Minibinder substitutions against pyridoxamine 5'-phosphate oxidase

The target is pyridoxamine 5'-phosphate oxidase from Caulobacter.

Target sequence: MPTDSLSCSGGEAGKISAEQRRRINAILDDNQVMTLATNRPDGWPQATPVNYLHNGGLLYFVVARNSQKLANIQQDGRVSITVGGARKSQTSGLSIAAMVTEVTEGEQIAQLNTLLWNTPAGKAYSPHPGANSIAVLKATPRIISLIDYALPPGQAQTILIEEPGSRGAISGW

Starting binder: SRLYRARWGGKSFLVVFFNNDDFNDDAPPPISPEIRKKAEELLKKGSLKELLEYAKKNPSAREHLFIIEIP

Modelled complex:
């Protein structure tokens, strides 16, 4: 019955198959908006639609720095995300538990400025426009439930993603 | 839609394209609808090189871009 079905028939902790990766990427490619649930300090969840971009298994998105979403994330970086399954034509969806961190301007921005704007690294380049108003965020998945709505209830595949730097999940993307 | 993926030299980049109402106190001059439309067309093509060549000629577009390399 349902509890053993939910432990995922094909997945092992920290190992993602090439098929699972392809199915996850296809769902992420087919959608432009995710539902992001963050943890308010008072214990009520906050769920909002958020545009995202994905690459290498990571989800990138932006929030206003004065938003409740950012305040929630700064207190507790654990979030829940859903993608897909909102339309009847969508037979698949994702439920993702993730950790959110802010993308910083460090060495990557300096290299970009040097390469693309002919600005010496660490010298005379402008700060990121909008840095006082917008935070760029990265969600790193930890648990992915792959849901196929054509299957009986309780048949979702659950994939455990090891922490960054671990073999398999993110690095194999 | 505010996020785009772009490529150059075999590398991938996240591009954030701001609206002026995304800024609190220090918004740059508003980007014209014509320049915004062209920048968005280039972003949809996914070529970072073409985008940055355009932004060099059109500084208001550059002032609305944030670009980082992603793995």
């Amino acid at each position: 019955m349902p509890t053993d079905s939910l432990s995922c028939s094909g997945g092992e902790a920290g190992k993602i198959s090439a098929e699972q990766r392809r199915r996850i990427n296809a769902i992420l490619d087919d959608n432009q908006v995710m539902t992001l649930a963050t943890n308010r300090p008072d214990g009520w969840p906050q769920a909002t639609p958020v545009n995202y971009l994905h690459n290498g298994g990571l989800l990138y998105f932006v929030v206003a720095r004065n938003s409740q979403k950012l305040a929630n994330i700064q207190q507790d970086g654990r979030v829940s995300i859903t993608v897909g399954g909102a339309r009847k034509s969508q037979t698949s969806g994702l439920s993702i538990a993730a950790m959110v961190t802010e993308v910083t301007e460090g060495e990557q921005i300096a290299q970009l400025n040097t390469l693309l704007w002919n600005t010496p690294a660490g010298k005379a380049y402008s700060p990121h426009p909008g840095a006082n108003s917008i935070a760029v965020l990265k969600a790193t998945p930890r648990i992915i439930s792959l849901i196929d709505y054509a299957l009986p209830p309780g048949q979702a595949q659950t994939i455990l993603i090891e922490e960054p730097g671990s073999r398999g999940a993110i690095s194999g993307w | 839609s505010r996020l785009y993926r772009a490529r150059w030299g075999g590398k991938s980049f996240l591009v954030v394209f701001f609206n002026n109402d995304d800024f609190n106190d220090d918004a740059p001059p508003p980007i014209s609808p014509e320049i915004r439309k062209k920048a968005e067309e280039l972003l949809k093509k996914g070529s970072l090189k073409e985008l940055l060549e355009y932004a060099k000629k059109n500084p208001s577009a550059r002032e609305h871009l944030f670009i980082i390399e992603i793995p």

All structures here are computed, and every statement about binding is a prediction from a modeled interface, not a measurement.

Round 1 introduces p.Phe23Tyr + p.Arg62Leu into the starting binder, and predicted affinity is higher. Loop residue Phe23 rests on target Gly130, while tyrosine also reaches target His128 and Ser133. In the third helix, Arg62 lies against target Trp117, whereas leucine meets target Leu116. That nonpolar pairing may help, though neither substitution is tested alone. This variant becomes the reference.

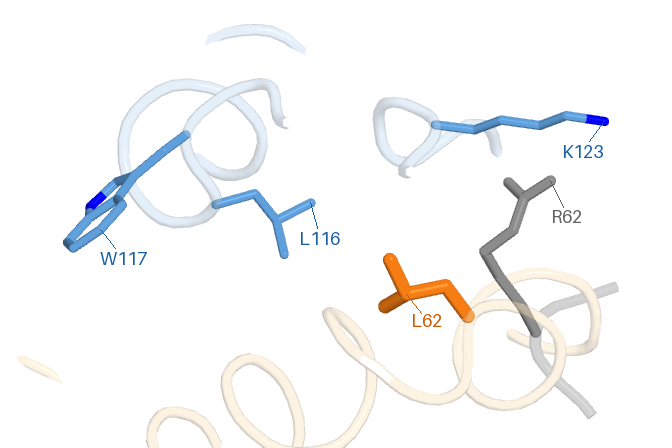
p.Arg62Leu near target Leu116, Trp117 and Lys123, with the old side chain gray, the new one orange and target residues blue. Only one of the repeated predictions is pictured each time, with dashes for its possible hydrogen bonds; the discussion ignores those that don't recur across predictions.

Round 2, p.Glu63Val + p.Leu65Met, ranks worse. Position 63, in the third helix, only grazes the target with either side chain. In the third strand, Leu65 makes a backbone-to-backbone hydrogen bond with target His128, but the methionine backbone bonds to target Tyr125 instead. Binder Tyr23 also leaves target His128, suggesting a poorer fit along this target loop.

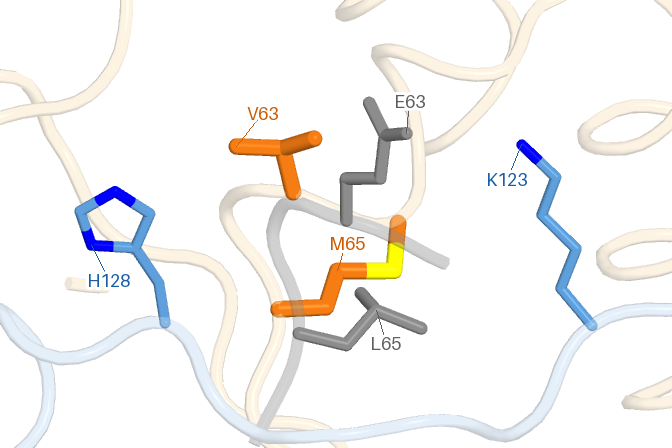
p.Leu65Met + p.Glu63Val with target Lys123 and His128.

Round 3, p.Leu14Phe + p.Lys56Arg, is expected to reduce affinity sharply. In the second strand, phenylalanine keeps leucine's contact with target Tyr60 and adds target Leu53. In the second helix, arginine abandons lysine's contact with target Trp117 for target Pro120 and Ala121, hydrogen bonding to the proline backbone. These contacts do not readily explain so large a drop.

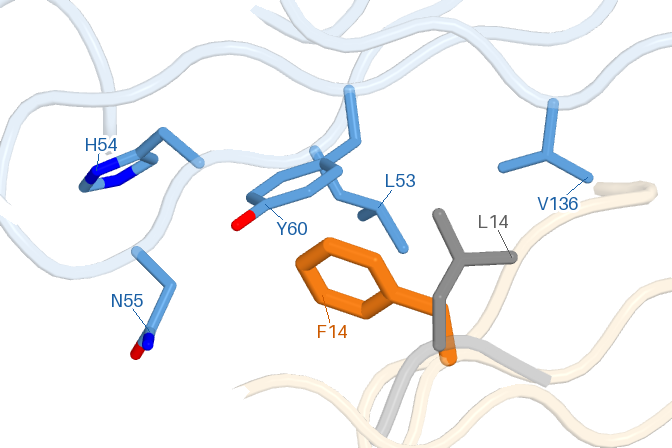
p.Leu14Phe with target Leu53, His54, Asn55, Tyr60 and Val136.

In round 4, p.Glu69Thr + p.Ile70Phe comes out far behind in the prediction. Third-strand position 69 remains marginal to the interface. In the terminal loop, phenylalanine sits on target Asn55 and Tyr60 as isoleucine does, but binder Arg5 and Pro71 both lose hold of that asparagine. The rigid ring may be hard to accommodate there.

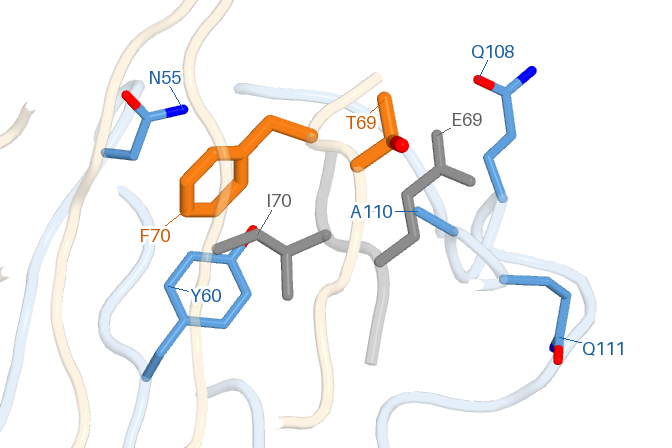
p.Glu69Thr + p.Ile70Phe with target Asn55, Tyr60, Gln108, Ala110 and Gln111.

Round 5, p.Trp8Ile + p.Ile70Leu, ranks far worse. In the reference, first-strand Trp8 covers target Leu115, and Ile70 meets target Asn55 and Tyr60. The variant cannot be placed reliably, so its contacts are unknown. Losing tryptophan's broad nonpolar face is one possible cause.

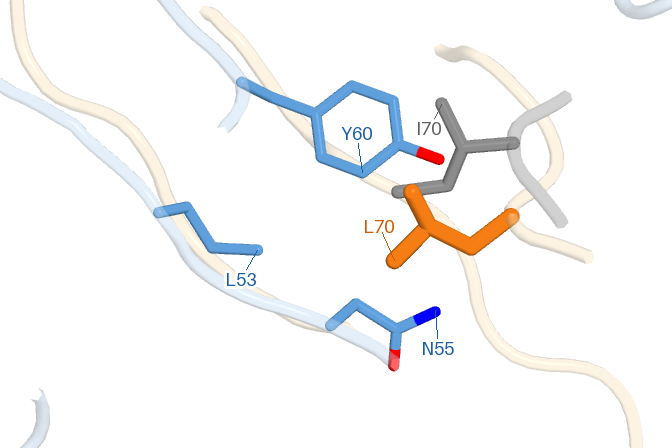
p.Ile70Leu with target Leu53, Asn55 and Tyr60.

With p.Lys11Ser + p.Leu48Trp in round 6, predicted affinity is much lower. Second-strand Lys11 only brushes target Gln111, as second-helix Leu48 does target Leu112. No dependable binding arrangement emerges, and such faint original contacts do not explain why.

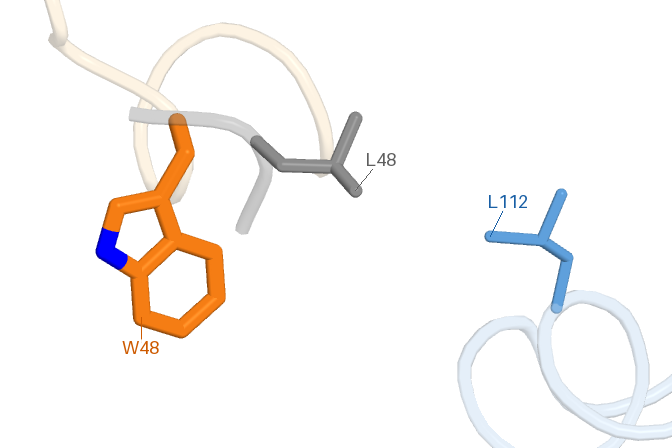
p.Leu48Trp near target Leu112, with the variant laid onto the earlier design's pose.

Round 7, p.Ser12Leu + p.Tyr23Arg, ranks about level with the reference, which stays in place. Second-strand Leu12 settles against target Asn55, which serine hardly reaches, while binder Arg5 and Pro71 lose hydrogen bonds to it. Arg23 makes no lasting contact, giving up tyrosine's hold on target His128, Gly130 and Ser133. Either that ring is dispensable or the leucine compensates.

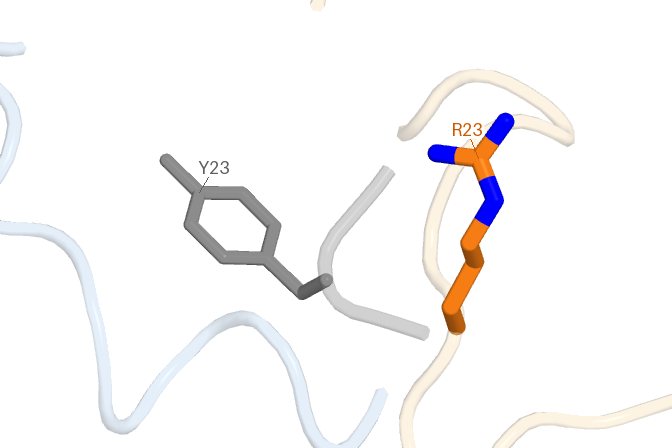
p.Tyr23Arg with the old binder laid onto the new pose and no target residue close enough to draw.

Round 8, p.Glu63Leu + p.Leu65Thr, underperforms badly in silico. Unlike the peripheral glutamate, Leu63 leans on target Tyr125 and bonds through its backbone to target His128. Thr65, however, loses leucine's backbone pairing with that histidine, and binder Pro28 also parts from it. As in round 2, disturbing this pairing may cost more than new contacts repay.

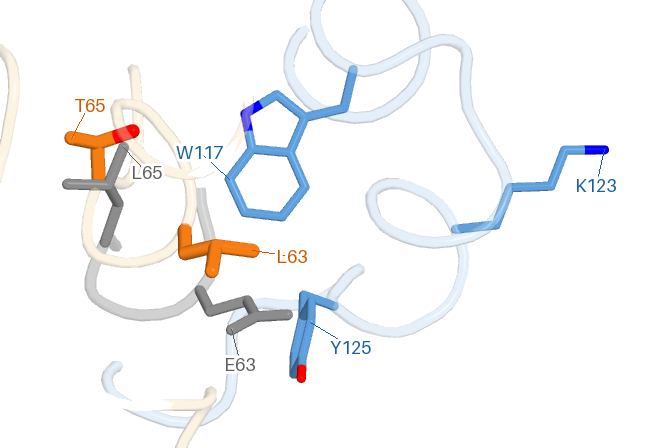
p.Leu65Thr + p.Glu63Leu with target Trp117, Lys123 and Tyr125.

Round 9, p.Asp26Ser + p.Ile70Met, is expected to enhance affinity. Loop position 26 stays against target Pro129 while shedding its negative charge. Methionine keeps isoleucine's contacts with target Asn55 and Tyr60, and that asparagine gains a hydrogen bond from binder Ser12 while losing one to the binder's Pro71 backbone. A flexible, unbranched side chain may fit better here, although the serine could equally be responsible. Both substitutions join the reference.

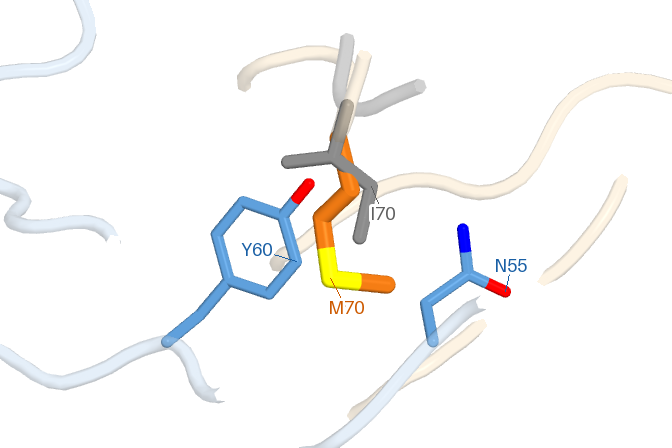
p.Ile70Met with target Asn55 and Tyr60.

In round 10, p.Glu63Gln + p.Met70Leu comes out behind in the prediction. Glutamine, like glutamate, scarcely meets target His128. Leucine keeps methionine's partners, yet hydrogen bonds disappear between binder Ser12 and target Asn55 and between the binder's Pro71 backbone and target Tyr60. Branching at position 70 may unsettle these neighbors.

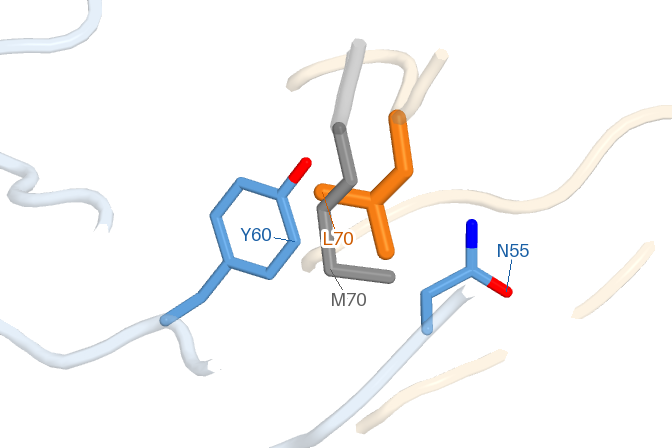
p.Met70Leu with target Asn55 and Tyr60.

Round 11 tests p.Trp8Tyr + p.Glu69Ile, and predicted affinity is lower. Tyrosine meets target Leu116 instead of tryptophan's partner, Leu115. Isoleucine retains glutamate's packing and backbone hydrogen bond with target Gln108, and adds target Gln111 and Leu112. The binder shifts, however, and its Phe18 and Leu65 both release target His128. Extra contact with the target helix seems not to offset the losses at the loop.

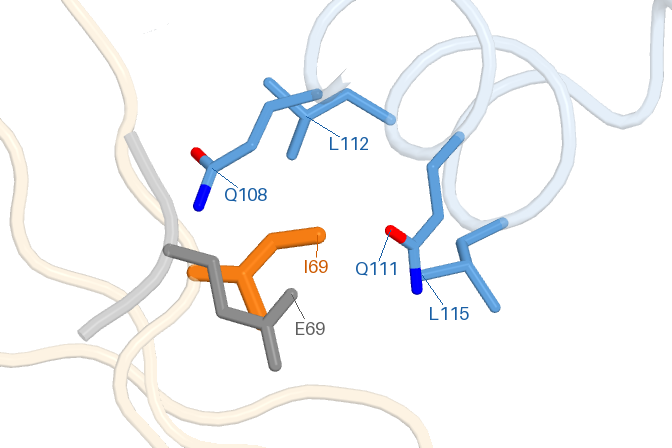
p.Glu69Ile with target Gln108, Gln111, Leu112 and Leu115.

Round 12, p.Val16Ile + p.Pro71Ala, underperforms in silico. The longer second-strand Ile16 presses on target Val62, which valine only skims. Terminal Ala71 keeps the backbone hydrogen bond to target Tyr60 and adds one to target Asn55, but lacks proline's contact with target Val103. The proline ring's packing and rigidity may be worth more than these gains.

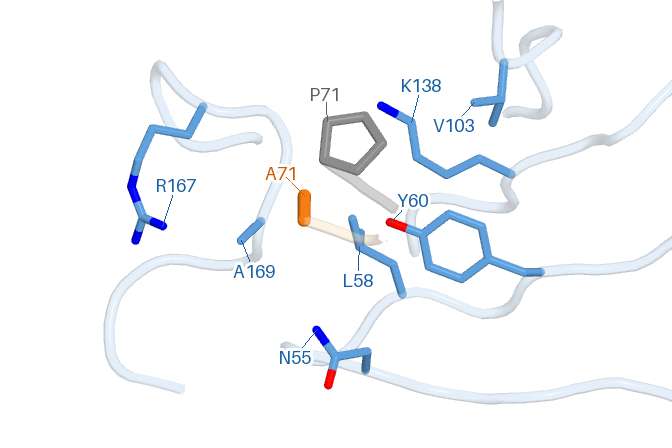
p.Pro71Ala with target Asn55, Leu58, Tyr60, Val103, Lys138, Arg167 and Ala169.

Round 13, p.Tyr23Phe + p.Leu62Arg, restores two starting residues and ranks far worse. Phenylalanine adds target His128 and Pro129 to tyrosine's contact with target Gly130. Leu62, which in this reference rests on target Tyr125, gives way to an arginine against target Leu116. The binder moves, separating its Trp8 from target Leu115 and its Leu65 from target His128. This supports the round 1 pair, perhaps because leucine suits these nonpolar surfaces better than a charged residue, but again does not isolate either substitution.

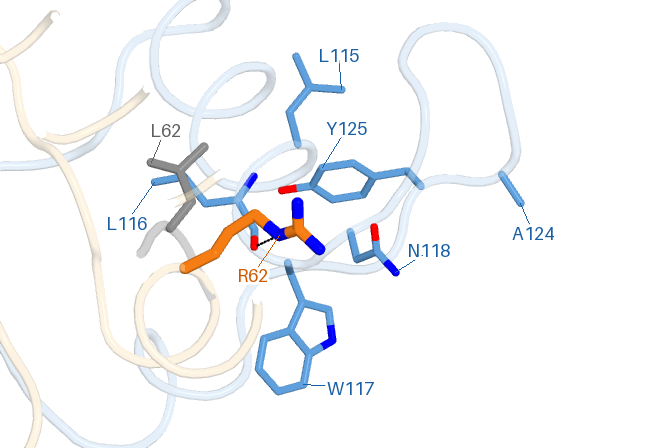
p.Leu62Arg with target Leu115, Leu116, Trp117, Asn118, Ala124 and Tyr125.

For round 14, p.Lys56Trp + p.Ile67Tyr, predicted affinity is far lower. Lys56 is only loosely near target Leu116, but third-strand Ile67 sits against target Leu112 and Tyr125, with a backbone hydrogen bond to the latter. The variant's placement is too uncertain to assign contacts. Either large ring could crowd the interface.

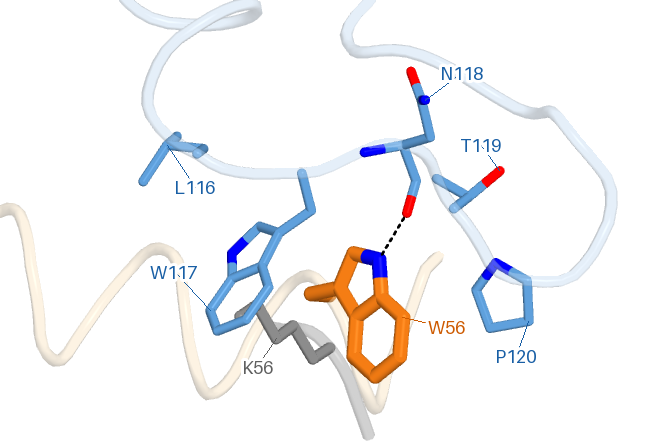
p.Lys56Trp with target Leu116, Trp117, Asn118, Thr119 and Pro120.

Round 15, p.Lys11Leu + p.Leu65Gln, falls far behind in the prediction. Lys11 has little contact beyond a touch on target Gln111, whereas Leu65 pairs with the target His128 backbone. The model finds no convincing pose. Together with the methionine and threonine variants, this suggests that leucine helps position the backbone, though round 6 also casts suspicion on replacing Lys11.

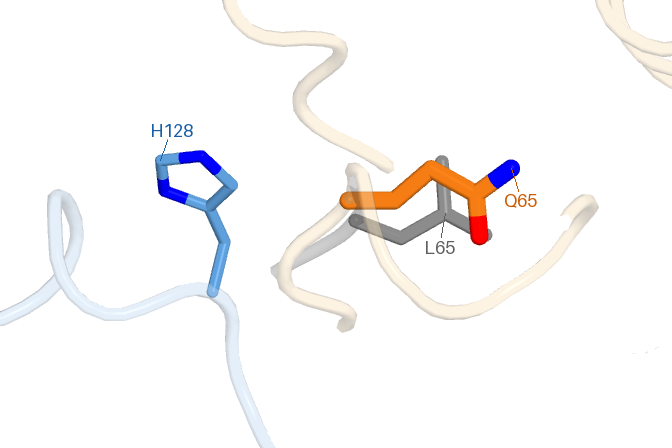
p.Leu65Gln near target His128, with the variant laid onto the earlier design's pose.

Round 16, p.Tyr23Trp + p.Ile68Ser, is expected to reduce affinity greatly. Tryptophan lies on target His128 rather than tyrosine's partner, Gly130. Third-strand Ile68 spans target Val103 and Val136, but the small, polar serine reaches only Val136, probably leaving a nonpolar patch underfilled. The binder shifts, and the pairing of its Leu65 with target His128 breaks.

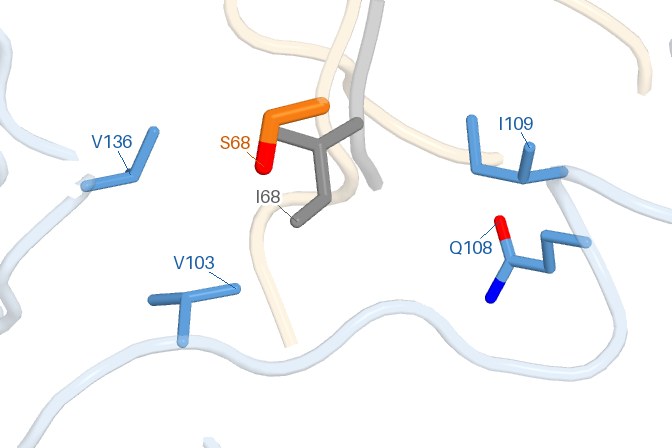
p.Ile68Ser with target Val103, Gln108, Ile109 and Val136.

In round 17, p.Leu52Ile + p.Met70Leu underperforms by a wide margin in silico. Second-helix position 52 keeps its contact with target Leu116, and position 70 stays on target Asn55 and Tyr60. Binder Ser12 and Pro71 lose the same hydrogen bonds as in round 10, which implicates Leu70. The steeper drop may reflect isoleucine's poorer fit in a helix, though its contacts do not show this.

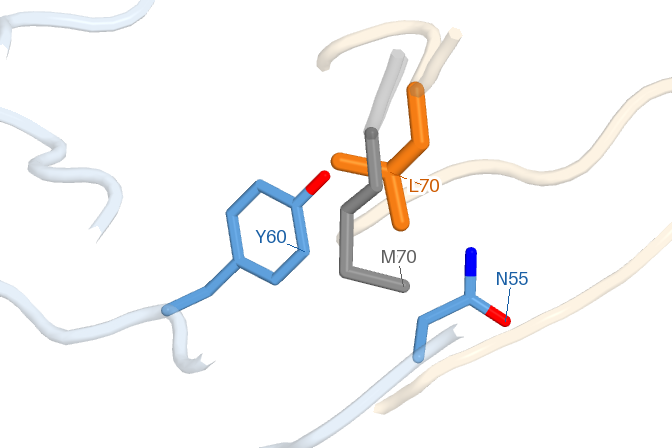
p.Met70Leu beside target Asn55 and Tyr60.

The best design overall is the round 9 reference, carrying p.Phe23Tyr + p.Asp26Ser + p.Arg62Leu + p.Ile70Met. It ranks far better than the starting binder, and its interface is predicted with confidence.

Final binder: SRLYRARWGGKSFLVVFFNNDDYNDSAPPPISPEIRKKAEELLKKGSLKELLEYAKKNPSALEHLFIIEMP

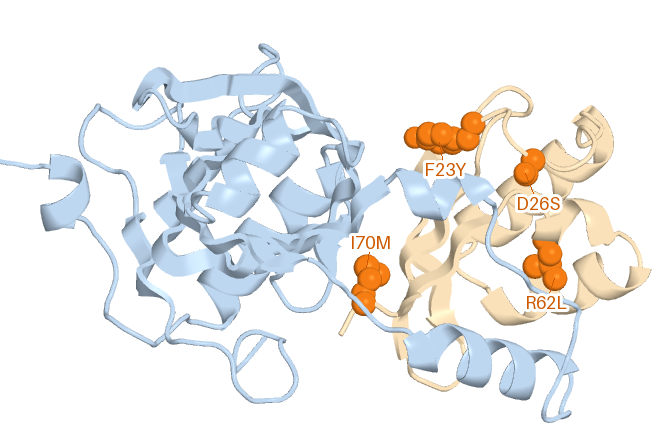
The whole final complex, with the target pale blue, the binder pale orange and side chains that differ from the start as orange spheres.

The predictions favor a binder whose third strand combines backbone hydrogen bonds with nonpolar packing. Binder Leu65, Ile67 and Glu69 bond through their backbones to target His128, Tyr125 and Gln108, respectively. Between them, aromatic Phe66 covers target Pro127, Ala131 and Ile134, and aliphatic Ile68 covers target Val103 and Val136. Target Leu115, Leu116 and Tyr125 appear to suit hydrophobic partners, supplied by binder Trp8, Leu52 and Leu62.

At target Asn55 and Tyr60, the models prefer flexible binder Met70, supported by hydrogen bonds from polar Arg5 and Ser12 and from the Pro71 backbone. Binder Leu3 and Leu14 cover nearby target Leu53. Binder Phe18, Tyr23, Ser26 and Pro28 line target residues 128 to 130, though the tyrosine may be replaceable.

The predictions discourage replacing binder Trp8 or Leu65, placing leucine or phenylalanine at position 70, enlarging Ile67, shrinking Ile68 or returning arginine to position 62. Because every substitution is tested in a pair, these preferences remain inferences. Added contacts often accompany a worse ranking, so the models favor preserving the backbone pairing with target His128 over simply touching more of the target.